Student: Which surface of this protein-tyrosine-phosphatase does our 93-residue minibinder cover?

The target is: MKVLTVCLGNICRSPLAEVLVRKAFQDAGIEATVDSAGTGDWHLGELPDPRARKVAADHGIALTHPARQLSAQDFSDFDHILVMDEQNLRTVKKLQPTTSKARVKMIRDFDPLGKGAVPDPYYGTDEDFQVVWTMLERAANGFAASVAEQQTVQL

The starting binder is: QFDIMEVARGGNPDKAPSPEQARVLVSILAGLVARHPDNPKIRAMYELEAKHFGYEPSDEAELAAEGQEYVEENLAGKTDEEIIEALKKAPPH

Predicted structure:
Amino acid sequence: MKVLTVCLGNICRSPLAEVLVRKAFQDAGIEATVDSAGTGDWHLGELPDPRARKVAADHGIALTHPARQLSAQDFSDFDHILVMDEQNLRTVKKLQPTTSKARVKMIRDFDPLGKGAVPDPYYGTDEDFQVVWTMLERAANGFAASVAEQQTVQL
Amino acid sequence: QFDIMEVARGGNPDKAPSPEQARVLVSILAGLVARHPDNPKIRAMYELEAKHFGYEPSDEAELAAEGQEYVEENLAGKTDEEIIEALKKAPPH
Repeated sequence: MKVLTVCLGNICRSPLAEVLVRKAFQDAGIEATVDSAGTGDWHLGELPDPRARKVAADHGIALTHPARQLSAQDFSDFDHILVMDEQNLRTVKKLQPTTSKARVKMIRDFDPLGKGAVPDPYYGTDEDFQVVWTMLERAANGFAASVAEQQTVQL
Repeated sequence: QFDIMEVARGGNPDKAPSPEQARVLVSILAGLVARHPDNPKIRAMYELEAKHFGYEPSDEAELAAEGQEYVEENLAGKTDEEIIEALKKAPPH
């Protein structure tokens, strides 16, 4: 199972989604490779935002993956691409080759409390990053549960 | 519904702004700081972008004047609240 999380800059939302999806798969006993990327090129090579790093560190998780841009190869390398908002979805689907079998969805399609966007916390406070963390944790656990259910149905 | 970042980014949300586009964004934020000195959220937005694009604290007054002129010339009819809300909804990051 190979999962890519995607937002605009790859410094706030998708790094948190990456570690939370990885944790959700580990907790569910599912072997997975999880990575993240950005649709934009503003932050290439930068560490995740210090506020994102802080909220993850408060839960014992380090964010060390430098920001990178989504590439055509990602559509061949990943089974699932989970985006944060509608603009991400439009950009990723526009870039997806017609031969690609990667499944592209908004990550909150798996949020039991409701679908929608993960808000961009960049102009927010530490509290907004905590809201994003909680939202992504729900969605990541919902995604892992959906994958686990599919694997137990082997007919 | 107003998307100020489309103006500042030349209509491509996925591309880093040119230096000229970055200056427009930072100038608009500096102007908002000048008009809303008691709002720490507006100052935080400005300082994030100024730091990211390499503007110094000494640039703030010049940027604020440029931003006010830009808003008056290009965003006539938009309130500061509408501009702030558009920025919060679509940060370029």

Tutor: Mostly loops, which present the target's aromatic Trp42, Tyr122 and Tyr123 alongside polar Thr39, Asp41 and His43. The structures and outcomes we discuss are all predictions, untested by experiment.

Student: Would the D14S candidate be expected to bind less well than the start?

Tutor: No, better binding is expected, so it becomes the best design so far. In a binder loop, Asp14 hydrogen-bonds to target Thr39 and Thr91 and pairs backbones with Asp41. Serine instead bonds to the Thr39 backbone and, through its own backbone, to target Gln69. Shedding a negative charge near Asp41 may help.

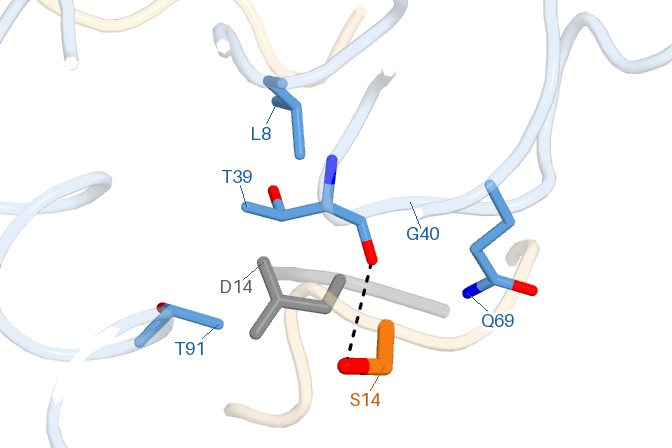
D14S, with the old side chain gray, the new one orange, and target residues including Thr39, Gln69 and Thr91 blue. Dashes in these pictures mark polar contacts in a single prediction; a bond that most other predictions lack is treated as absent in the text.

Student: With S14N, is predicted binding tightened or loosened?

Tutor: Neither, by the prediction, so Ser14 stays. Asparagine recovers aspartate's bonds to target Thr39, Thr91 and Asp41 without the charge. Two neutral polar residues apparently serve equally well through different contacts.

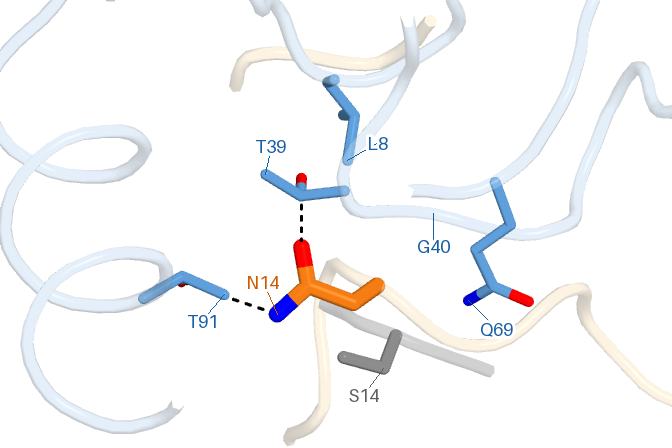
S14N beside target Thr39, Gln69 and Thr91.

Student: What is the net effect of A16R+L48E+E49K+K88Y?

Tutor: A large predicted loss, with no reliable placement of the binder. Beforehand, binder Ala16 rests on target Trp42, binder Glu49 bonds to target Tyr123, and binder Leu48 and Lys88 graze that tyrosine. Altering charges beside its ring might hurt, but no single substitution can be blamed.

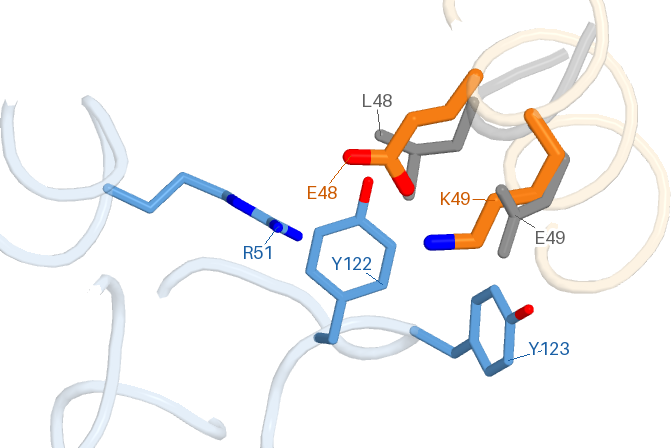
L48E and E49K laid onto the earlier design's pose, near target Arg51, Tyr122 and Tyr123.

Student: Should we expect P91I to bind less well than the best design so far?

Tutor: Yes, it is predicted to bind much more weakly. Pro91, in the binder's tail, lies against target Asp120, Tyr122 and Tyr123. With isoleucine the complex is too uncertain to show what goes amiss.

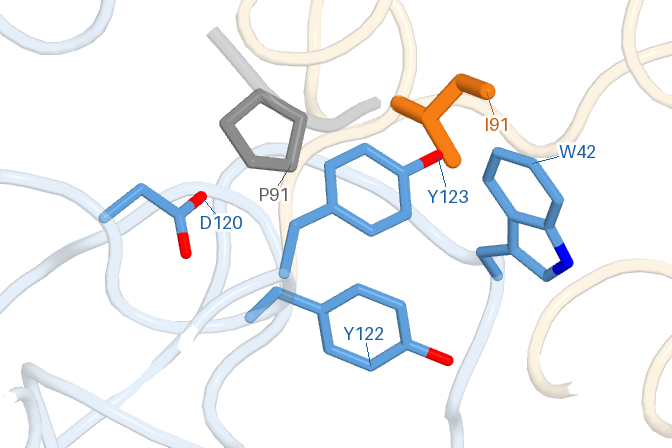
P91I superimposed on the earlier pose, with target Trp42, Asp120, Tyr122 and Tyr123.

Student: Does K15M tighten or loosen the modelled binding?

Tutor: It loosens it greatly in the prediction, leaving no trustworthy pose. The binder's loop residue Lys15 only brushes target Asp41, so direct contact explains little. Its positive charge may matter near that acid.

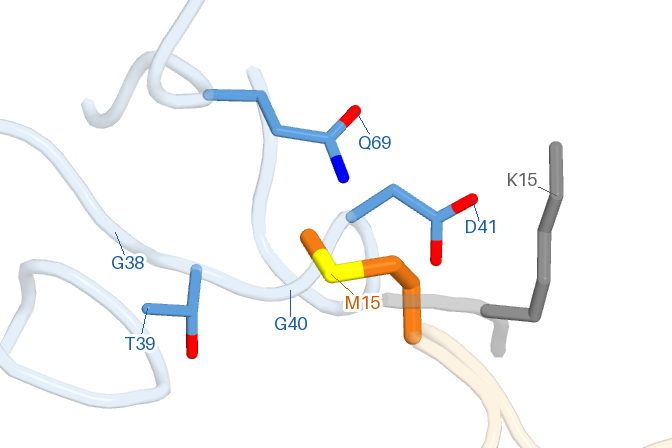
K15M overlaid on the earlier pose, near target Thr39, Asp41 and Gln69.

Student: What does R9H+Q68R+P91I do on balance?

Tutor: It gives a net loss in predicted binding. Binder His9 makes less contact with target Trp42 than arginine does, position 68 has no steady partner either way, and Ile91 leaves proline's partners for Trp42. New hydrogen bonds to Trp42 appear, but binder Ser14 loses its bond to target Thr39, and binder Pro92 comes off Tyr123. Those losses may outweigh the gains.

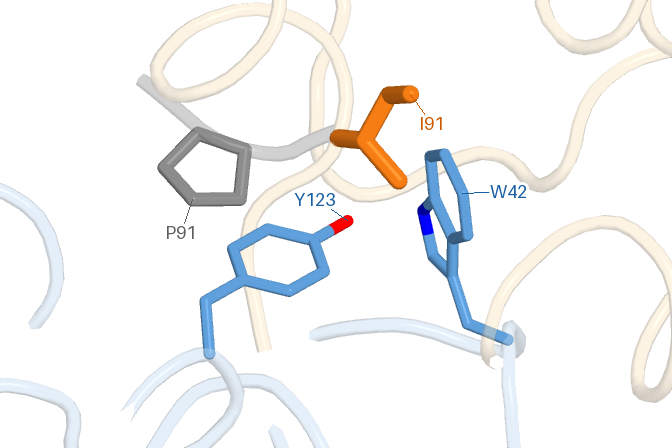
P91I with target Trp42 and Tyr123, the old binder laid onto the new pose.

Student: Is the L87W candidate expected to bind less well?

Tutor: Yes, it is predicted to bind far less well. Leu87, on the binder's fifth helix, sits against target Tyr123. Tryptophan may be too bulky there, though no dependable structure emerges to confirm it.

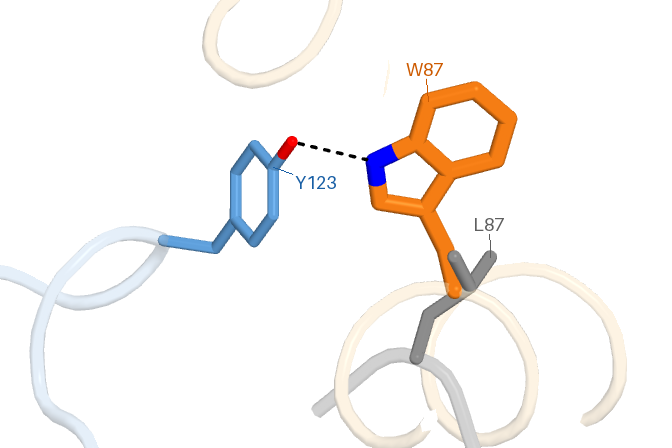
L87W next to target Tyr123.

Student: With R9H+P13L+S14N+A44R, is computed binding tightened or loosened?

Tutor: Tightened, by the prediction, and all four carry forward. On the binder's third helix, Ala44 has no steady contact, whereas the longer arginine bonds to the backbone of target Tyr123 and Gly124 and reaches Thr125. In the binder loop, His9 keeps contact with target Trp42, and Leu13 gains a backbone bond to it. Asn14 restores the bonds to target Thr39, Thr91 and Asp41, while binder Lys15 forms a salt bridge with Asp41. The credit belongs to the set.

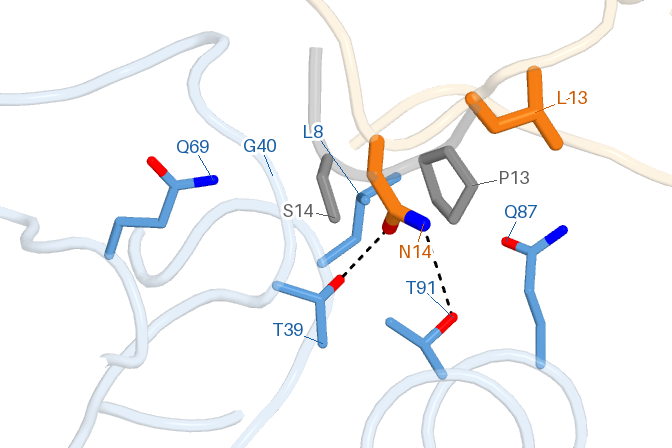
P13L and S14N among target Leu8, Thr39, Gln87 and Thr91.

Student: What is the net effect of adding P17F+L87Y+H93R?

Tutor: A large computed loss, with the binder's position unresolved. Binder Pro17 normally leans on target Trp42, and binder Leu87 lies near target Tyr123. The binder's terminal His93 nestles among target Trp42, His43 and Tyr122, bonding to Gly9, His43 and Asp120. All three replacements are larger, so crowding is plausible.

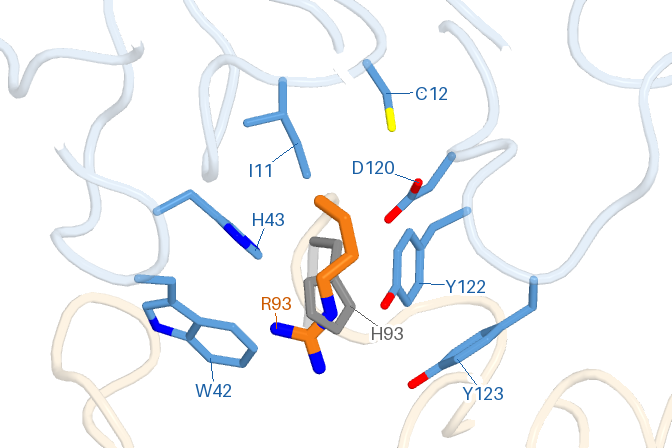
H93R amid target Trp42, His43, Asp120 and Tyr122.

Student: Would the L13A+M45V+E49H+P91A candidate be expected to bind less well?

Tutor: Yes, it is expected to bind far less well. Binder Ala13 keeps the backbone bond to target Trp42, Val45 and His49 still meet target Tyr123, and Ala91 trades proline's packing for Trp42 contact and a backbone bond to Tyr123. Binder His9 and Pro92 leave Trp42, but the tail gains other contacts. These shifts do not explain so large a drop.

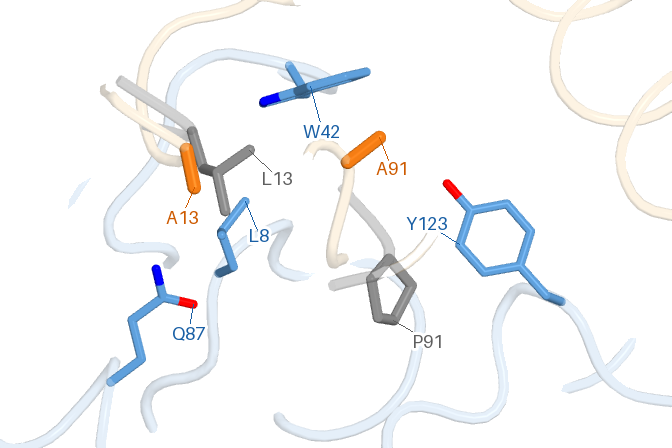
L13A and P91A with target Leu8, Trp42, Gln87 and Tyr123, the old binder laid onto the new pose.

Student: Is predicted binding tighter or looser with E49R?

Tutor: Looser, as modelled. On the third helix, arginine keeps glutamate's hydrogen bond to target Tyr123 and also touches Trp42 and Tyr122. However, the binder's tail rearranges, and its His93 loses the backbone pairing with target Gly9. The longer side chain may compete with the tail for those rings.

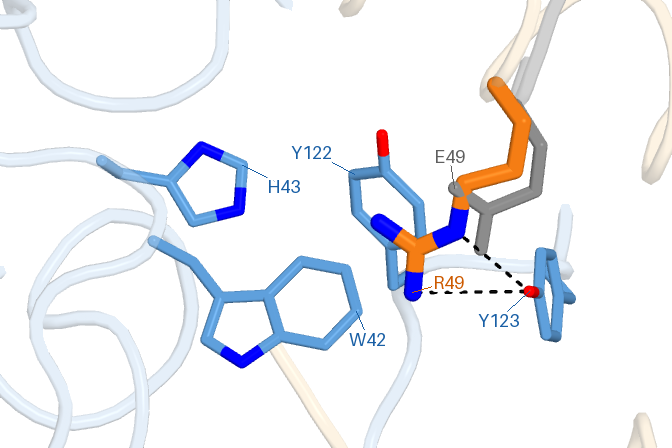
E49R facing target Trp42, His43, Tyr122 and Tyr123.

Student: What is the overall result of L13Q+N14L+M45H?

Tutor: A large loss in predicted binding, and no credible pose. Leucine cannot make the side-chain hydrogen bonds that binder Asn14 offers target Thr39 and Thr91, and histidine may fit target Tyr123 less well than binder Met45. Neither effect can be separated from the substitution at 13.

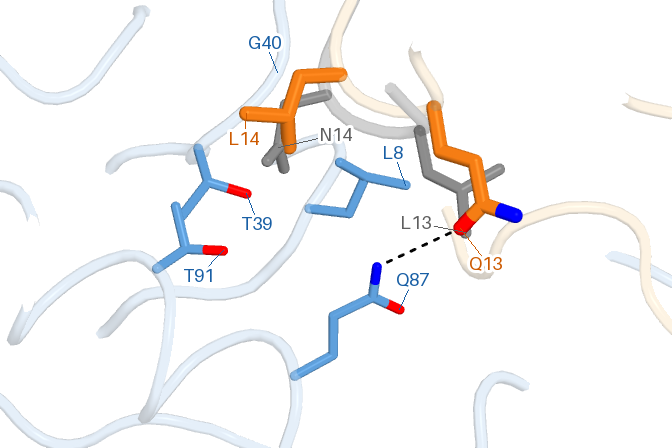
L13Q and N14L near target Thr39, Gln87 and Thr91.

Student: Would P91G be expected to weaken binding?

Tutor: No, comparable binding is expected, and Pro91 stays. Glycine gives up packing against target Asp120 and Tyr123, and binder Pro92 leaves Trp42. A new backbone bond to Tyr123 perhaps compensates, so proline's ring seems dispensable here.

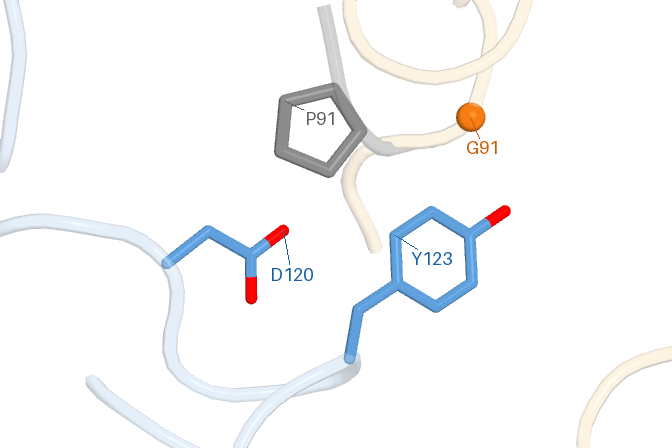
P91G beside target Asp120 and Tyr123.

Student: Does N14D tighten or loosen the modelled binding?

Tutor: It is predicted to loosen it. Aspartate keeps the contacts with target Thr39 and Asp41 but loses the bond to Thr91. Since the two side chains have almost the same shape, this suggests, as D14S does, that negative charge suits this spot poorly.

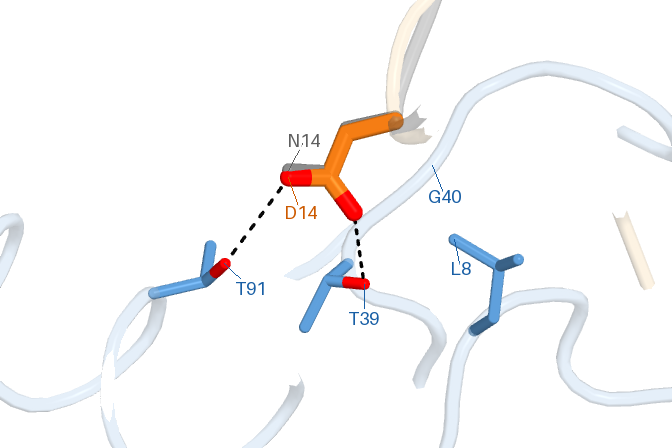
N14D with target Thr39, Gly40 and Thr91.

Student: What is the net effect of A16R+D59E+P91I?

Tutor: A net gain in predicted binding, making this the best design so far. Binder Arg16 retains alanine's contacts with target Asp41 and Trp42 and adds a bond to the Trp42 backbone. Position 59 has no steady target contact. Ile91 exchanges target Asp120 for Trp42, stays against Tyr123 and bonds to it through the backbone. Binder His9 and Pro92 leave Trp42, while Pro92 gains target Leu8 and His93 bonds to Tyr123. Both A16R and P91I also occur in losing candidates, so their value probably depends on context.

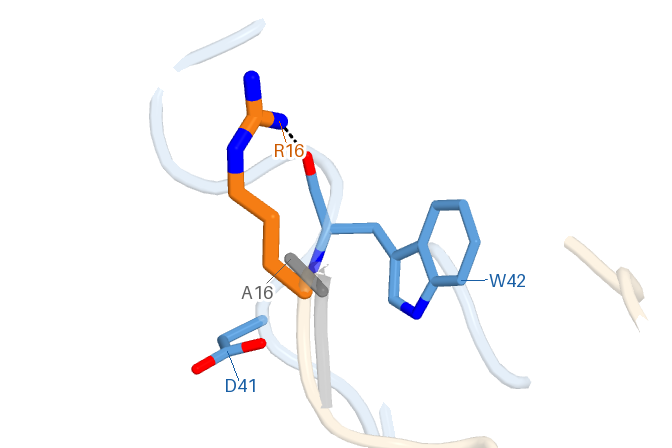
A16R alongside target Asp41 and Trp42.

Student: Is the R16F candidate expected to bind less well than that design?

Tutor: Yes, it is predicted to bind much more weakly. Phenylalanine still lies against target Asp41 and Trp42 but loses the bond to the Trp42 backbone. Binder Phe53 also comes off Trp42, and His93 loses its bond to target Tyr123. Arginine's hydrogen bonding and charge seem to offer something that bulk alone cannot.

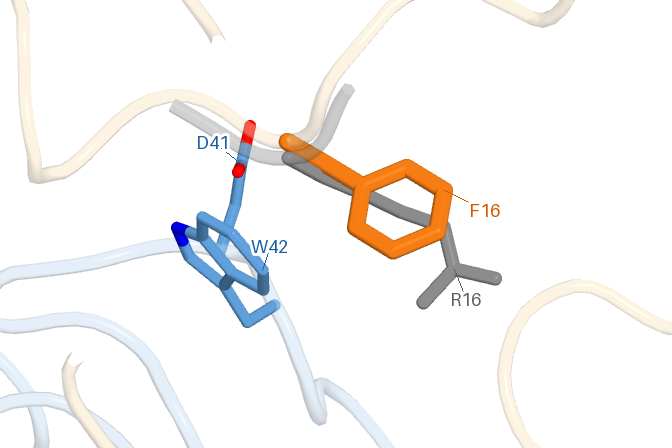
R16F alongside target Asp41 and Trp42.

Student: Which design comes out best overall?

Tutor: The one carrying R9H+P13L+D14N+A16R+A44R+D59E+P91I relative to the start. It is predicted to bind far better, with a confidently modelled interface.

Its sequence is: QFDIMEVAHGGNLNKRPSPEQARVLVSILAGLVARHPDNPKIRRMYELEAKHFGYEPSEEAELAAEGQEYVEENLAGKTDEEIIEALKKAIPH

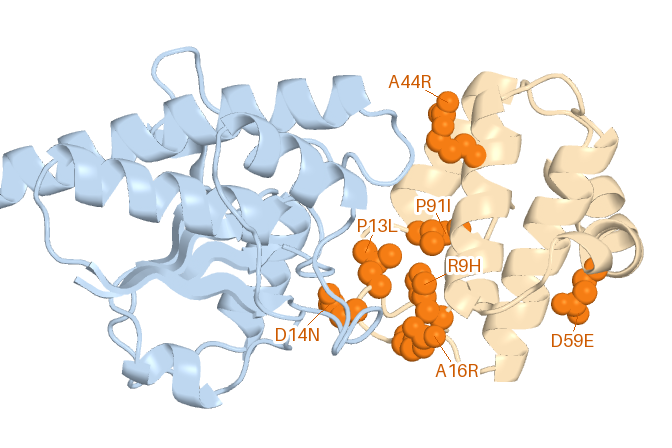
The whole final complex, with the target pale blue, the binder pale orange and side chains that differ from the start as orange spheres.

Student: So what does this target want from a binder?

Tutor: The predictions favor three cooperating regions. In the binder loop at 13 to 17, they favor a neutral polar residue at 14, asparagine or serine, by target Thr39. Lys15 and Arg16 supply positive charge beside target Asp41, and Pro17 covers target Trp42.

On the binder's third helix, they favor Arg44 and Glu49 hydrogen-bonding to target Tyr123, with hydrophobic Met45 and Leu48 against it. Binder His52 and Phe53 set their rings against target Trp42, and His52 also bonds to target His43 and Glu46. In the binder's tail, His93 fits among the target's aromatic rings, while position 91 accepts proline, glycine or isoleucine depending on the surrounding sequence.

They disfavor aspartate at binder position 14, methionine at 15, phenylalanine at 16, arginine at 49 and tryptophan at 87. Extra contacts are no guarantee of predicted improvement, especially when the binder's loop or tail gives up others in exchange.